# Reading an Acidic Patch: An Antibody Fv on a Phage Tail Protein

What are we trying to bind? The target is a minor tail protein from Rosebushvirus, a bacteriophage, and the sequence here may be only one domain of it. The binder is an antibody Fv, with a heavy chain (HC) and a light chain (LC). The structures are computed models, and every shift in binding is likewise a prediction, not a measurement.

Target sequence: MSLYTVITTEAEADATSHEVYSTHVELAEACDAVAEMVDELEAEEVRIALPADIAAVDIDGESVSGTWYATHRGEFLVAIFKS

Starting binder, HC and LC: VH: EVQLQQSGPELVKPGASVKMSCKASGYTFTERTMHWVKQKPGQGLEWIGYIDTYYGNTKYNEKFKGKATLTSDKSSSTAYMELSSLTSEDSAVYYCARKQPMDYWGQGTLVTVSA VL: DIVMTQSPATLSVTPGDRVSLSCRASQSIDSFIHWYRQKSHESPRLLIKYASRLASGIPSRFSGSGSGSDFTLSINSVEPEDVGVYYCQNGINLPWTFGSGTKLEIK

Structure prediction before any mutation:
């Protein structure tokens, strides 16, 4: 059974630090959680994360997706990992 | 229940300024941006800008820089917009709306600029 | 600025009809599009966010689809209360631009 973990990390934080937002059994549920996070962040600019950005996140699993969001409170990486 | 209550209609002369208010209730005012939107009679919607209600920083549509000034008061949970150097092109209904996407809207403030 | 082009400008329908409203963005906005309805003499109301996600309290007869630059709002069985002007909005980056609207009328 694979788990999908939604994480966030702030642009000015240590790249090895992150917050787990949620964990899901289904990828579709993880995608729904990302949409909820993007809504909560009030994202105002979207940028696809580079492989180096994602590799800097110290979490077990393989990346599924990663996107940077600029907001009125700074930039945030939101990513999904599969373990 | 989230509510945004806007100040009443304004009848003003060209060249004057007007300041309108948007009082929020039913949520934590400082946790969401406040946006302002213009609608001329019988026309569509134009985004003016937003204010971060906690830190006070703003972003404006370039079209409204120098025309609109956004402020807020945390203690009264109220956002304000001031329009300066009014012309007939400023006659419109002005809405405040919470966050992006804009999930709650005020009832609108009608501004009429008349010589 | 991203230009949002809506069509048709006016759509006259009979209650129970299935209708589709079109919105085209001048550049790709992925799925970052939002839809609002404004009834006569009322404020706009958020209907759909992020192309396909219903806003809170919106009936399931509303749906949204599309990705990239072409988007559709659908009502599978129009009710009289659905009359109003429907606006799409670019939600990918500032400034938050709106389409010119589609007026939905009952004949």

Residues are numbered sequentially along each chain shown.

What does the site look like? It is strongly acidic. Helices supply the target's D32, A35, E36, V38, D39 and E40, strands supply E44, E45 and V46, and loops supply E42, A43, H72 and R73. Among all those acids, A35, V38 and V46 offer small greasy footholds, and R73 brings a positive charge.

How does the starting model meet it? Basic binder residues face acids: HC R32 pairs with E40, HC K59 with E44, and both HC K99 and LC K49 with D39. HC T30, T33, Y50, D52 and Y55 cover the stretch from E42 to H72 and R73. LC F32, Y50, I92, L94 and W96 lie over V38, D39, E44 and V46.

## The HC edge over H72 and R73

What happens if the one acid facing R73 becomes greasy? The first candidate carries the edit HC D52->L, and its computed binding goes down sharply. In the starting design, D52 forms a salt bridge with the target's R73 and a hydrogen bond to H72. The model cannot place the edited binder with confidence, so there are no new contacts to read. A likely reason is that leucine has no charge to offer R73.

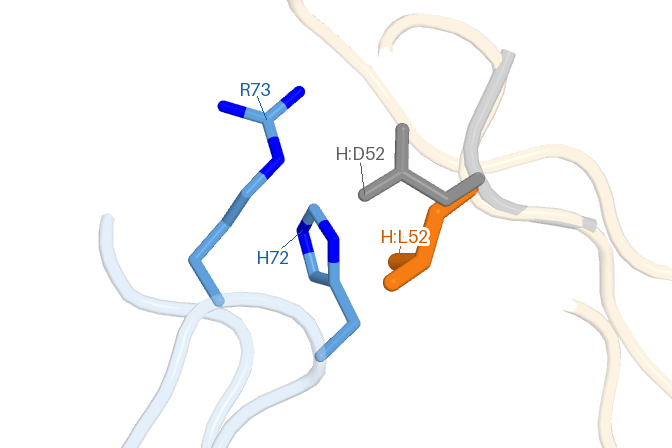
HC D52->L laid onto the earlier design's pose, near target H72 and R73, with the old side chain gray, the new one orange and the target blue. Throughout, dashed lines are the polar contacts of just the one model drawn; the text goes by what most predictions agree on, which may be fewer bonds.

Can a larger, ring-bearing side chain stand in for a small threonine near E42? Take HC T33->H: computed binding again goes down by a large margin. T33 hydrogen-bonds to the target's E42 through both its backbone and its side chain, and it also sits against E42 and H72. With histidine, no reliable placement emerges. Size may be the trouble, since histidine is much bulkier than threonine.

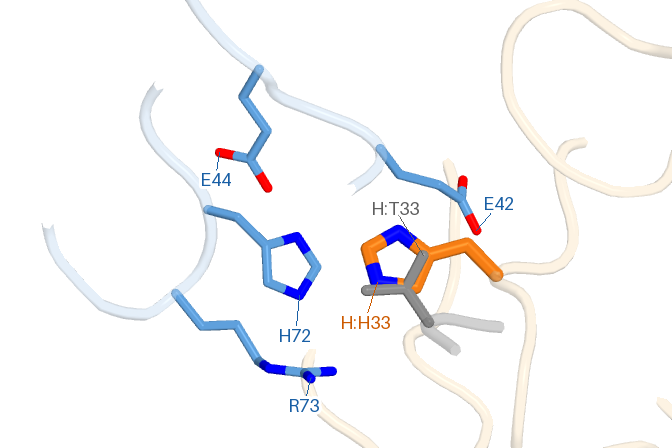
HC T33->H, with target E42, E44, H72 and R73 drawn.

What if a hydroxyl goes from one chain and a charge from the other? This candidate joins HC Y55->F/LC R53->Q, and computed binding goes down a great deal. Before the edits, HC Y55 lies against the target's R73, while LC R53 makes a salt bridge with D32 and rests on A35. The new pose is too uncertain to interpret. Glutamine cannot replace the charge paired with D32, which may contribute, but the two edits are not separated here.

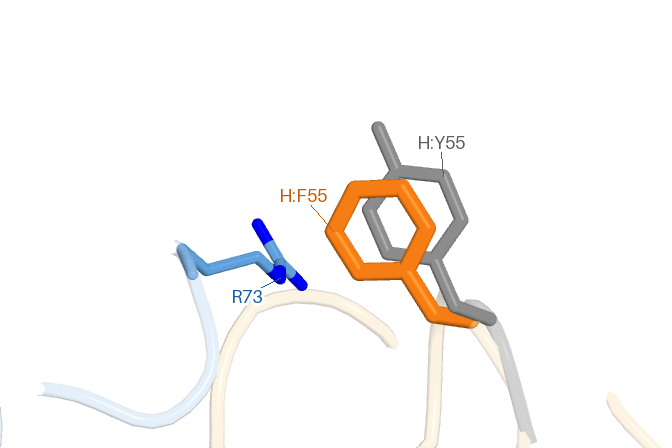
HC Y55->F, from the candidate that also carries LC R53->Q, laid onto the earlier design's pose near target R73.

## The LC face over the helix and strand

Could an aromatic ring replace arginine beside D32, with histidine in place of a leucine near E44? The candidate is LC R53->Y/LC L94->H, and computed binding goes down heavily. R53 starts with its salt bridge to the target's D32; L94 packs against E44 and shares a backbone-to-backbone hydrogen bond with it. Once more the modelled pose is unreliable. Tyrosine lacks arginine's positive charge, a plausible part of the loss, though the share owed to L94->H is unknown.

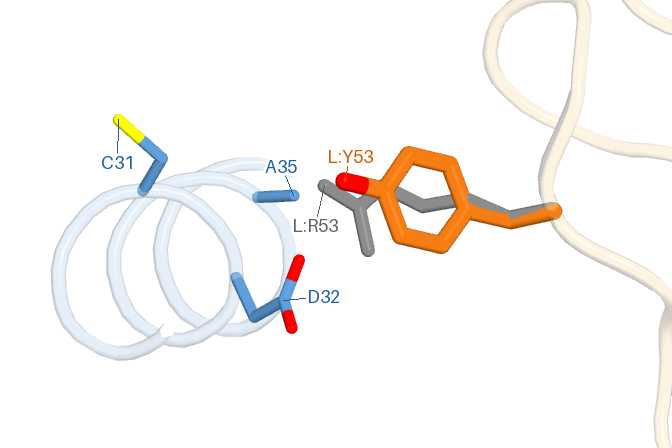
LC R53->Y, from the candidate that also carries LC L94->H, laid onto the earlier design's pose near target C31, D32 and A35.

What if the LC's greasy contacts are reshaped, with one ring swapped for a flexible chain and another stripped of its hydroxyl? With LC F32->M/LC Y50->F, computed binding goes up, so this becomes the current lead. M32 still packs on the target's V46 but gives up F32's contact with Y69. F50 keeps the contacts Y50 had with V38 and D39. Perhaps less polar phenylalanine suits the side of V38 better, but the gain belongs to the pair, and neither edit can claim it alone.

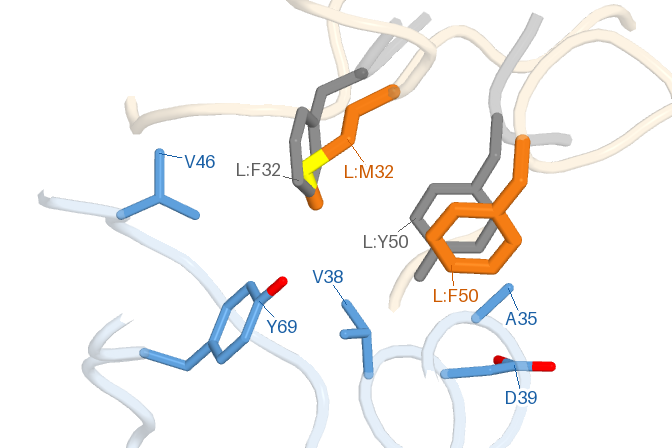
LC Y50->F and LC F32->M, with target A35, V38, D39, V46 and Y69 drawn.

Does this stretch tolerate polar side chains where it now has greasy ones? LC I92->Q/LC L94->S puts that to the test, and computed binding goes down steeply; the current lead stays. I92 had packed on the target's V46, and L94 on E44, with a backbone hydrogen bond besides. Q92 and S94 make only faint contact with the strand. The likely cost is greasy packing, although the two positions change together.

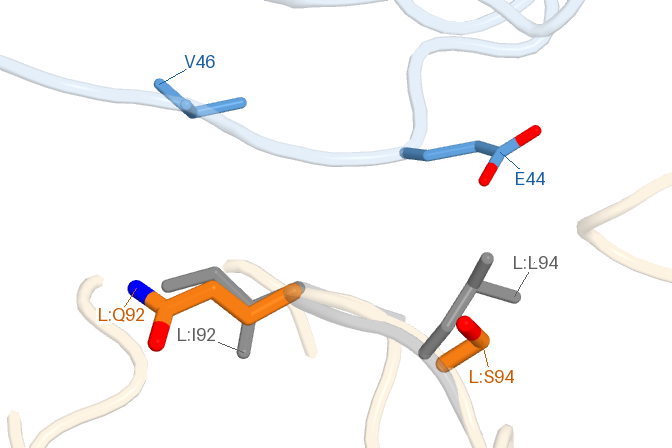
LC I92->Q and LC L94->S, with target E44 and V46 drawn.

## From the E42 loop to the V38 foothold

Can greasy side chains on two HC loops improve the grip on E42? The candidate HC T33->L/HC Q100->I sees its computed binding go down, though less drastically than many before it. L33 keeps the backbone hydrogen bond to the target's E42 and the packing on E42 and H72, but loses the side-chain hydrogen bond. I100 actually gains contact with E42. Meanwhile HC T30 loses its bond to R73, and HC Y50 and D52 lose contacts with H72. Leucine's inability to hydrogen-bond through its side chain may matter, but the pair hides each edit's share.

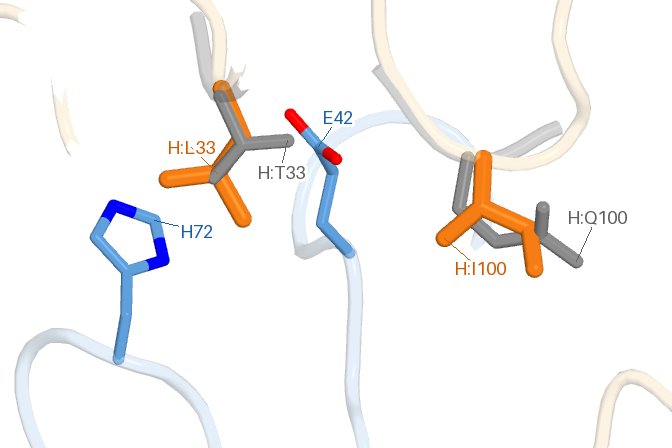
HC T33->L, from the candidate that also carries HC Q100->I, with target E42 and H72 drawn.

What does one extra carbon do to an LC amide side chain near V46? LC N93->Q lengthens the side chain and keeps its chemistry. Computed binding goes up, and this candidate becomes the current lead. Oddly, N93's side chain had a hydrogen bond to the backbone of the target's V46, whereas Q93 only grazes E44. The listed contacts do not explain the gain.

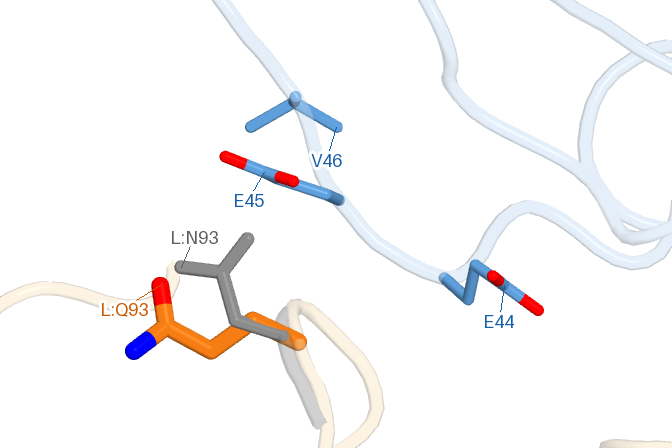
LC N93->Q, with target E44, E45 and V46 drawn.

With so many acids about, would an arginine help at LC position 50, alongside a smaller ring at position 96? The candidate is LC F50->R/LC W96->Y, and its computed binding goes down severely. In the current lead, F50 packs on the target's V38 and D39, and W96 on E44. No trustworthy pose replaces those contacts. Arginine could in principle attract D39, but it gives up the greasy ring beside V38, which may be part of the problem; W96->Y may matter too.

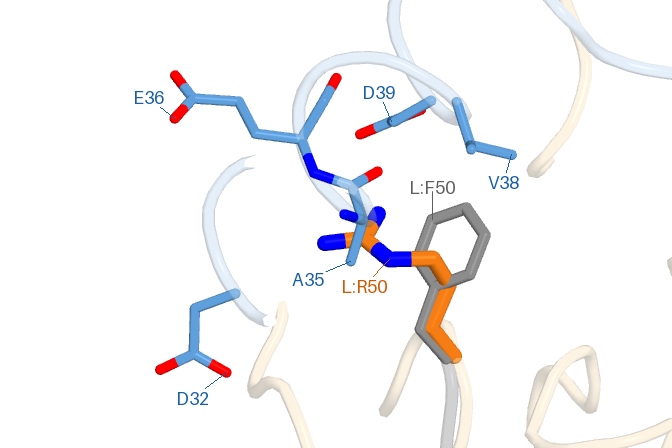
LC F50->R, from the candidate that also carries LC W96->Y, laid onto the earlier design's pose near target D32, A35, E36, V38 and D39.

And if HC position 33 takes a plain aromatic ring? HC T33->F sends computed binding down by a wide margin. T33's two hydrogen bonds to the target's E42 and its packing on E42 and H72 give way to a pose the model does not trust. Phenylalanine is both larger than threonine and unable to hydrogen-bond through its side chain, so either property could be to blame.

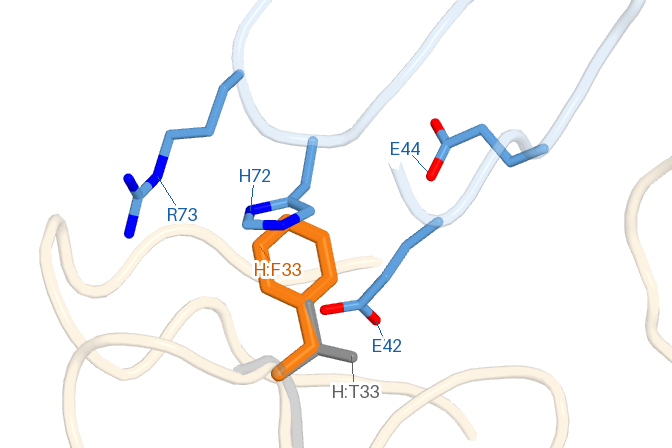
HC T33->F laid onto the earlier design's pose, near target E42, E44, H72 and R73.

## The outer rim, from D32 to R73

If positive charge is what LC position 53 needs, will lysine do? LC R53->K keeps the charge, yet computed binding goes down. In the current lead R53 packs on the target's A35, and its earlier salt bridge with D32 is no longer present. K53 loses the A35 packing and only brushes D32. Charge alone seems not to be enough, and arginine's larger end group may cover this spot better.

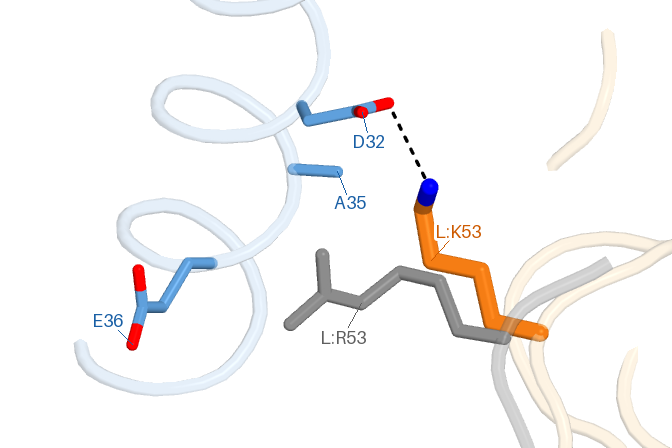
LC R53->K, with target D32, A35 and E36 drawn.

How much can a side chain matter when it hardly meets the target? HC Y54->S trades a large ring for a tiny polar group, and computed binding goes down. Y54 has only a light contact with the target's R73, and S54 has no steady one. HC D52 gains packing on H72, which evidently does not make up the difference. Serine is probably too small to reach what tyrosine reaches.

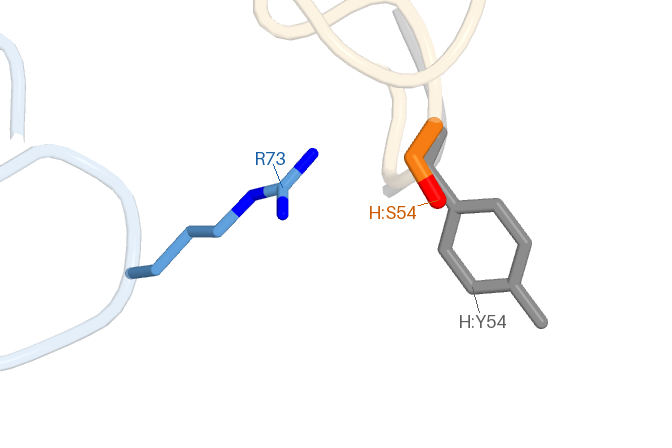
HC Y54->S, with target R73 drawn.

Might a positive charge at HC position 33 profit from nearby E42? HC T33->K drives computed binding far down. K33 still hydrogen-bonds to the target's E42, through its backbone and from its side chain to E42's backbone, and still packs there. Elsewhere, HC T30 and D52 lose their bonds to R73 and HC Y50 its packing on H72, despite small gains by HC Y55 and LC I92. A longer side chain may disturb the neighbors more than its charge helps.

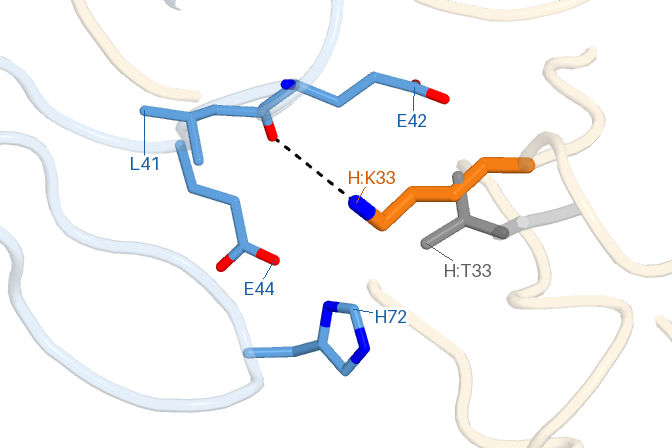
HC T33->K, with target L41, E42, E44 and H72 drawn.

Must the side chain facing R73 at HC position 55 be aromatic? HC Y55->Q removes the ring but leaves a polar group, and computed binding goes down. Y55 packs on the target's R73; Q55 merely skims H72. HC T30's hydrogen bond and HC D52's salt bridge to R73 vanish as well, while D52 gains packing on H72. Losing the broad ring over R73 is a reasonable suspect.

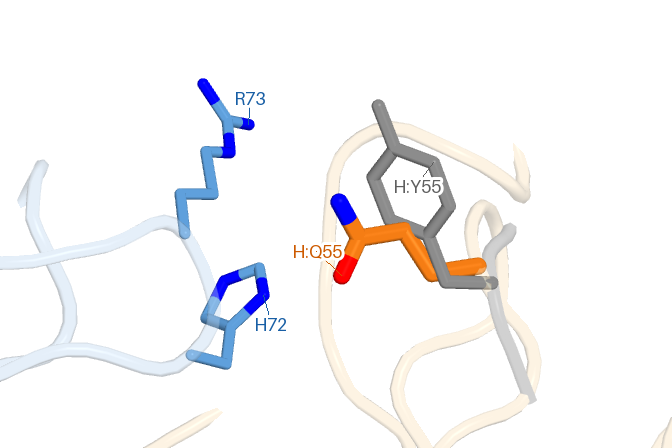
HC Y55->Q, with target H72 and R73 drawn.

What is a single methyl group worth? HC T30->S removes just that, and computed binding goes down. S30 keeps the same backbone hydrogen bond to the target's R73, and HC D52 even gains packing on H72. The contacts offer no explanation for the drop.

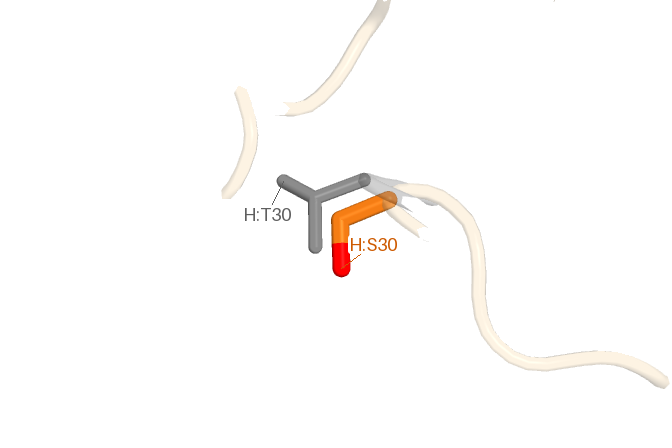
HC T30->S, with no target residue close enough to be drawn.

## What this target wants from a binder

Which design stands at the end? The overall best carries LC F32->M, LC Y50->F and LC N93->Q, with the HC unchanged from the start.

Final binder, HC and LC: VH: EVQLQQSGPELVKPGASVKMSCKASGYTFTERTMHWVKQKPGQGLEWIGYIDTYYGNTKYNEKFKGKATLTSDKSSSTAYMELSSLTSEDSAVYYCARKQPMDYWGQGTLVTVSA VL: DIVMTQSPATLSVTPGDRVSLSCRASQSIDSMIHWYRQKSHESPRLLIKFASRLASGIPSRFSGSGSGSDFTLSINSVEPEDVGVYYCQNGIQLPWTFGSGTKLEIK

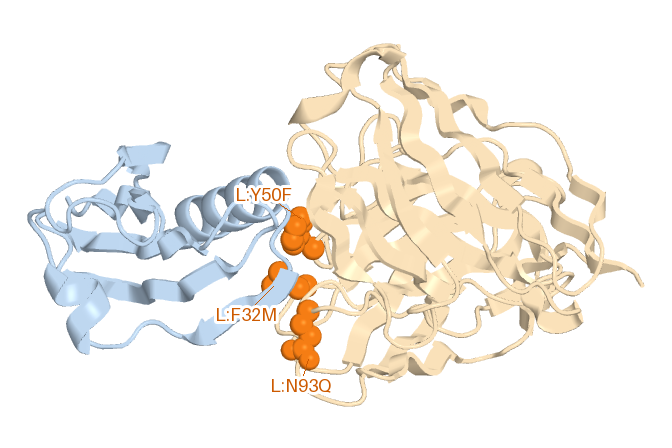
The whole final complex, target pale blue and binder pale orange, with the side chains that differ from the start as orange spheres.

What should a designer take away? Near E42, the predictions favor a small, hydrogen-bonding threonine at HC 33: histidine, phenylalanine and lysine each fare far worse alone, and leucine does worse alongside a second edit. Near R73, they favor an acid at HC 52 rather than leucine, and tyrosine at HC 55 and 54 rather than glutamine and serine respectively. Threonine beats serine at HC 30, for reasons the contacts leave open.

On the LC, arginine is favored at 53, where even lysine falls short. Greasy side chains look right at 92 and 94, facing V46 and E44, but those positions are only ever edited in company. Methionine at 32 and phenylalanine at 50 are favored as a pair; arginine at 50 and tyrosine at 96 are disfavored as a pair. Glutamine is preferred to asparagine at 93, without a clear cause.

And the acids? HC R32, K59 and K99 and LC K49 pair with E40, E44 and D39 in the final model. None is edited here, so their value is inferred from matching charges. The predictions suggest keeping positive charge where it meets an acid, but not adding it everywhere: avoid lysine at HC 33, bulk beside E42, and polar replacements for the greasy contacts along V46.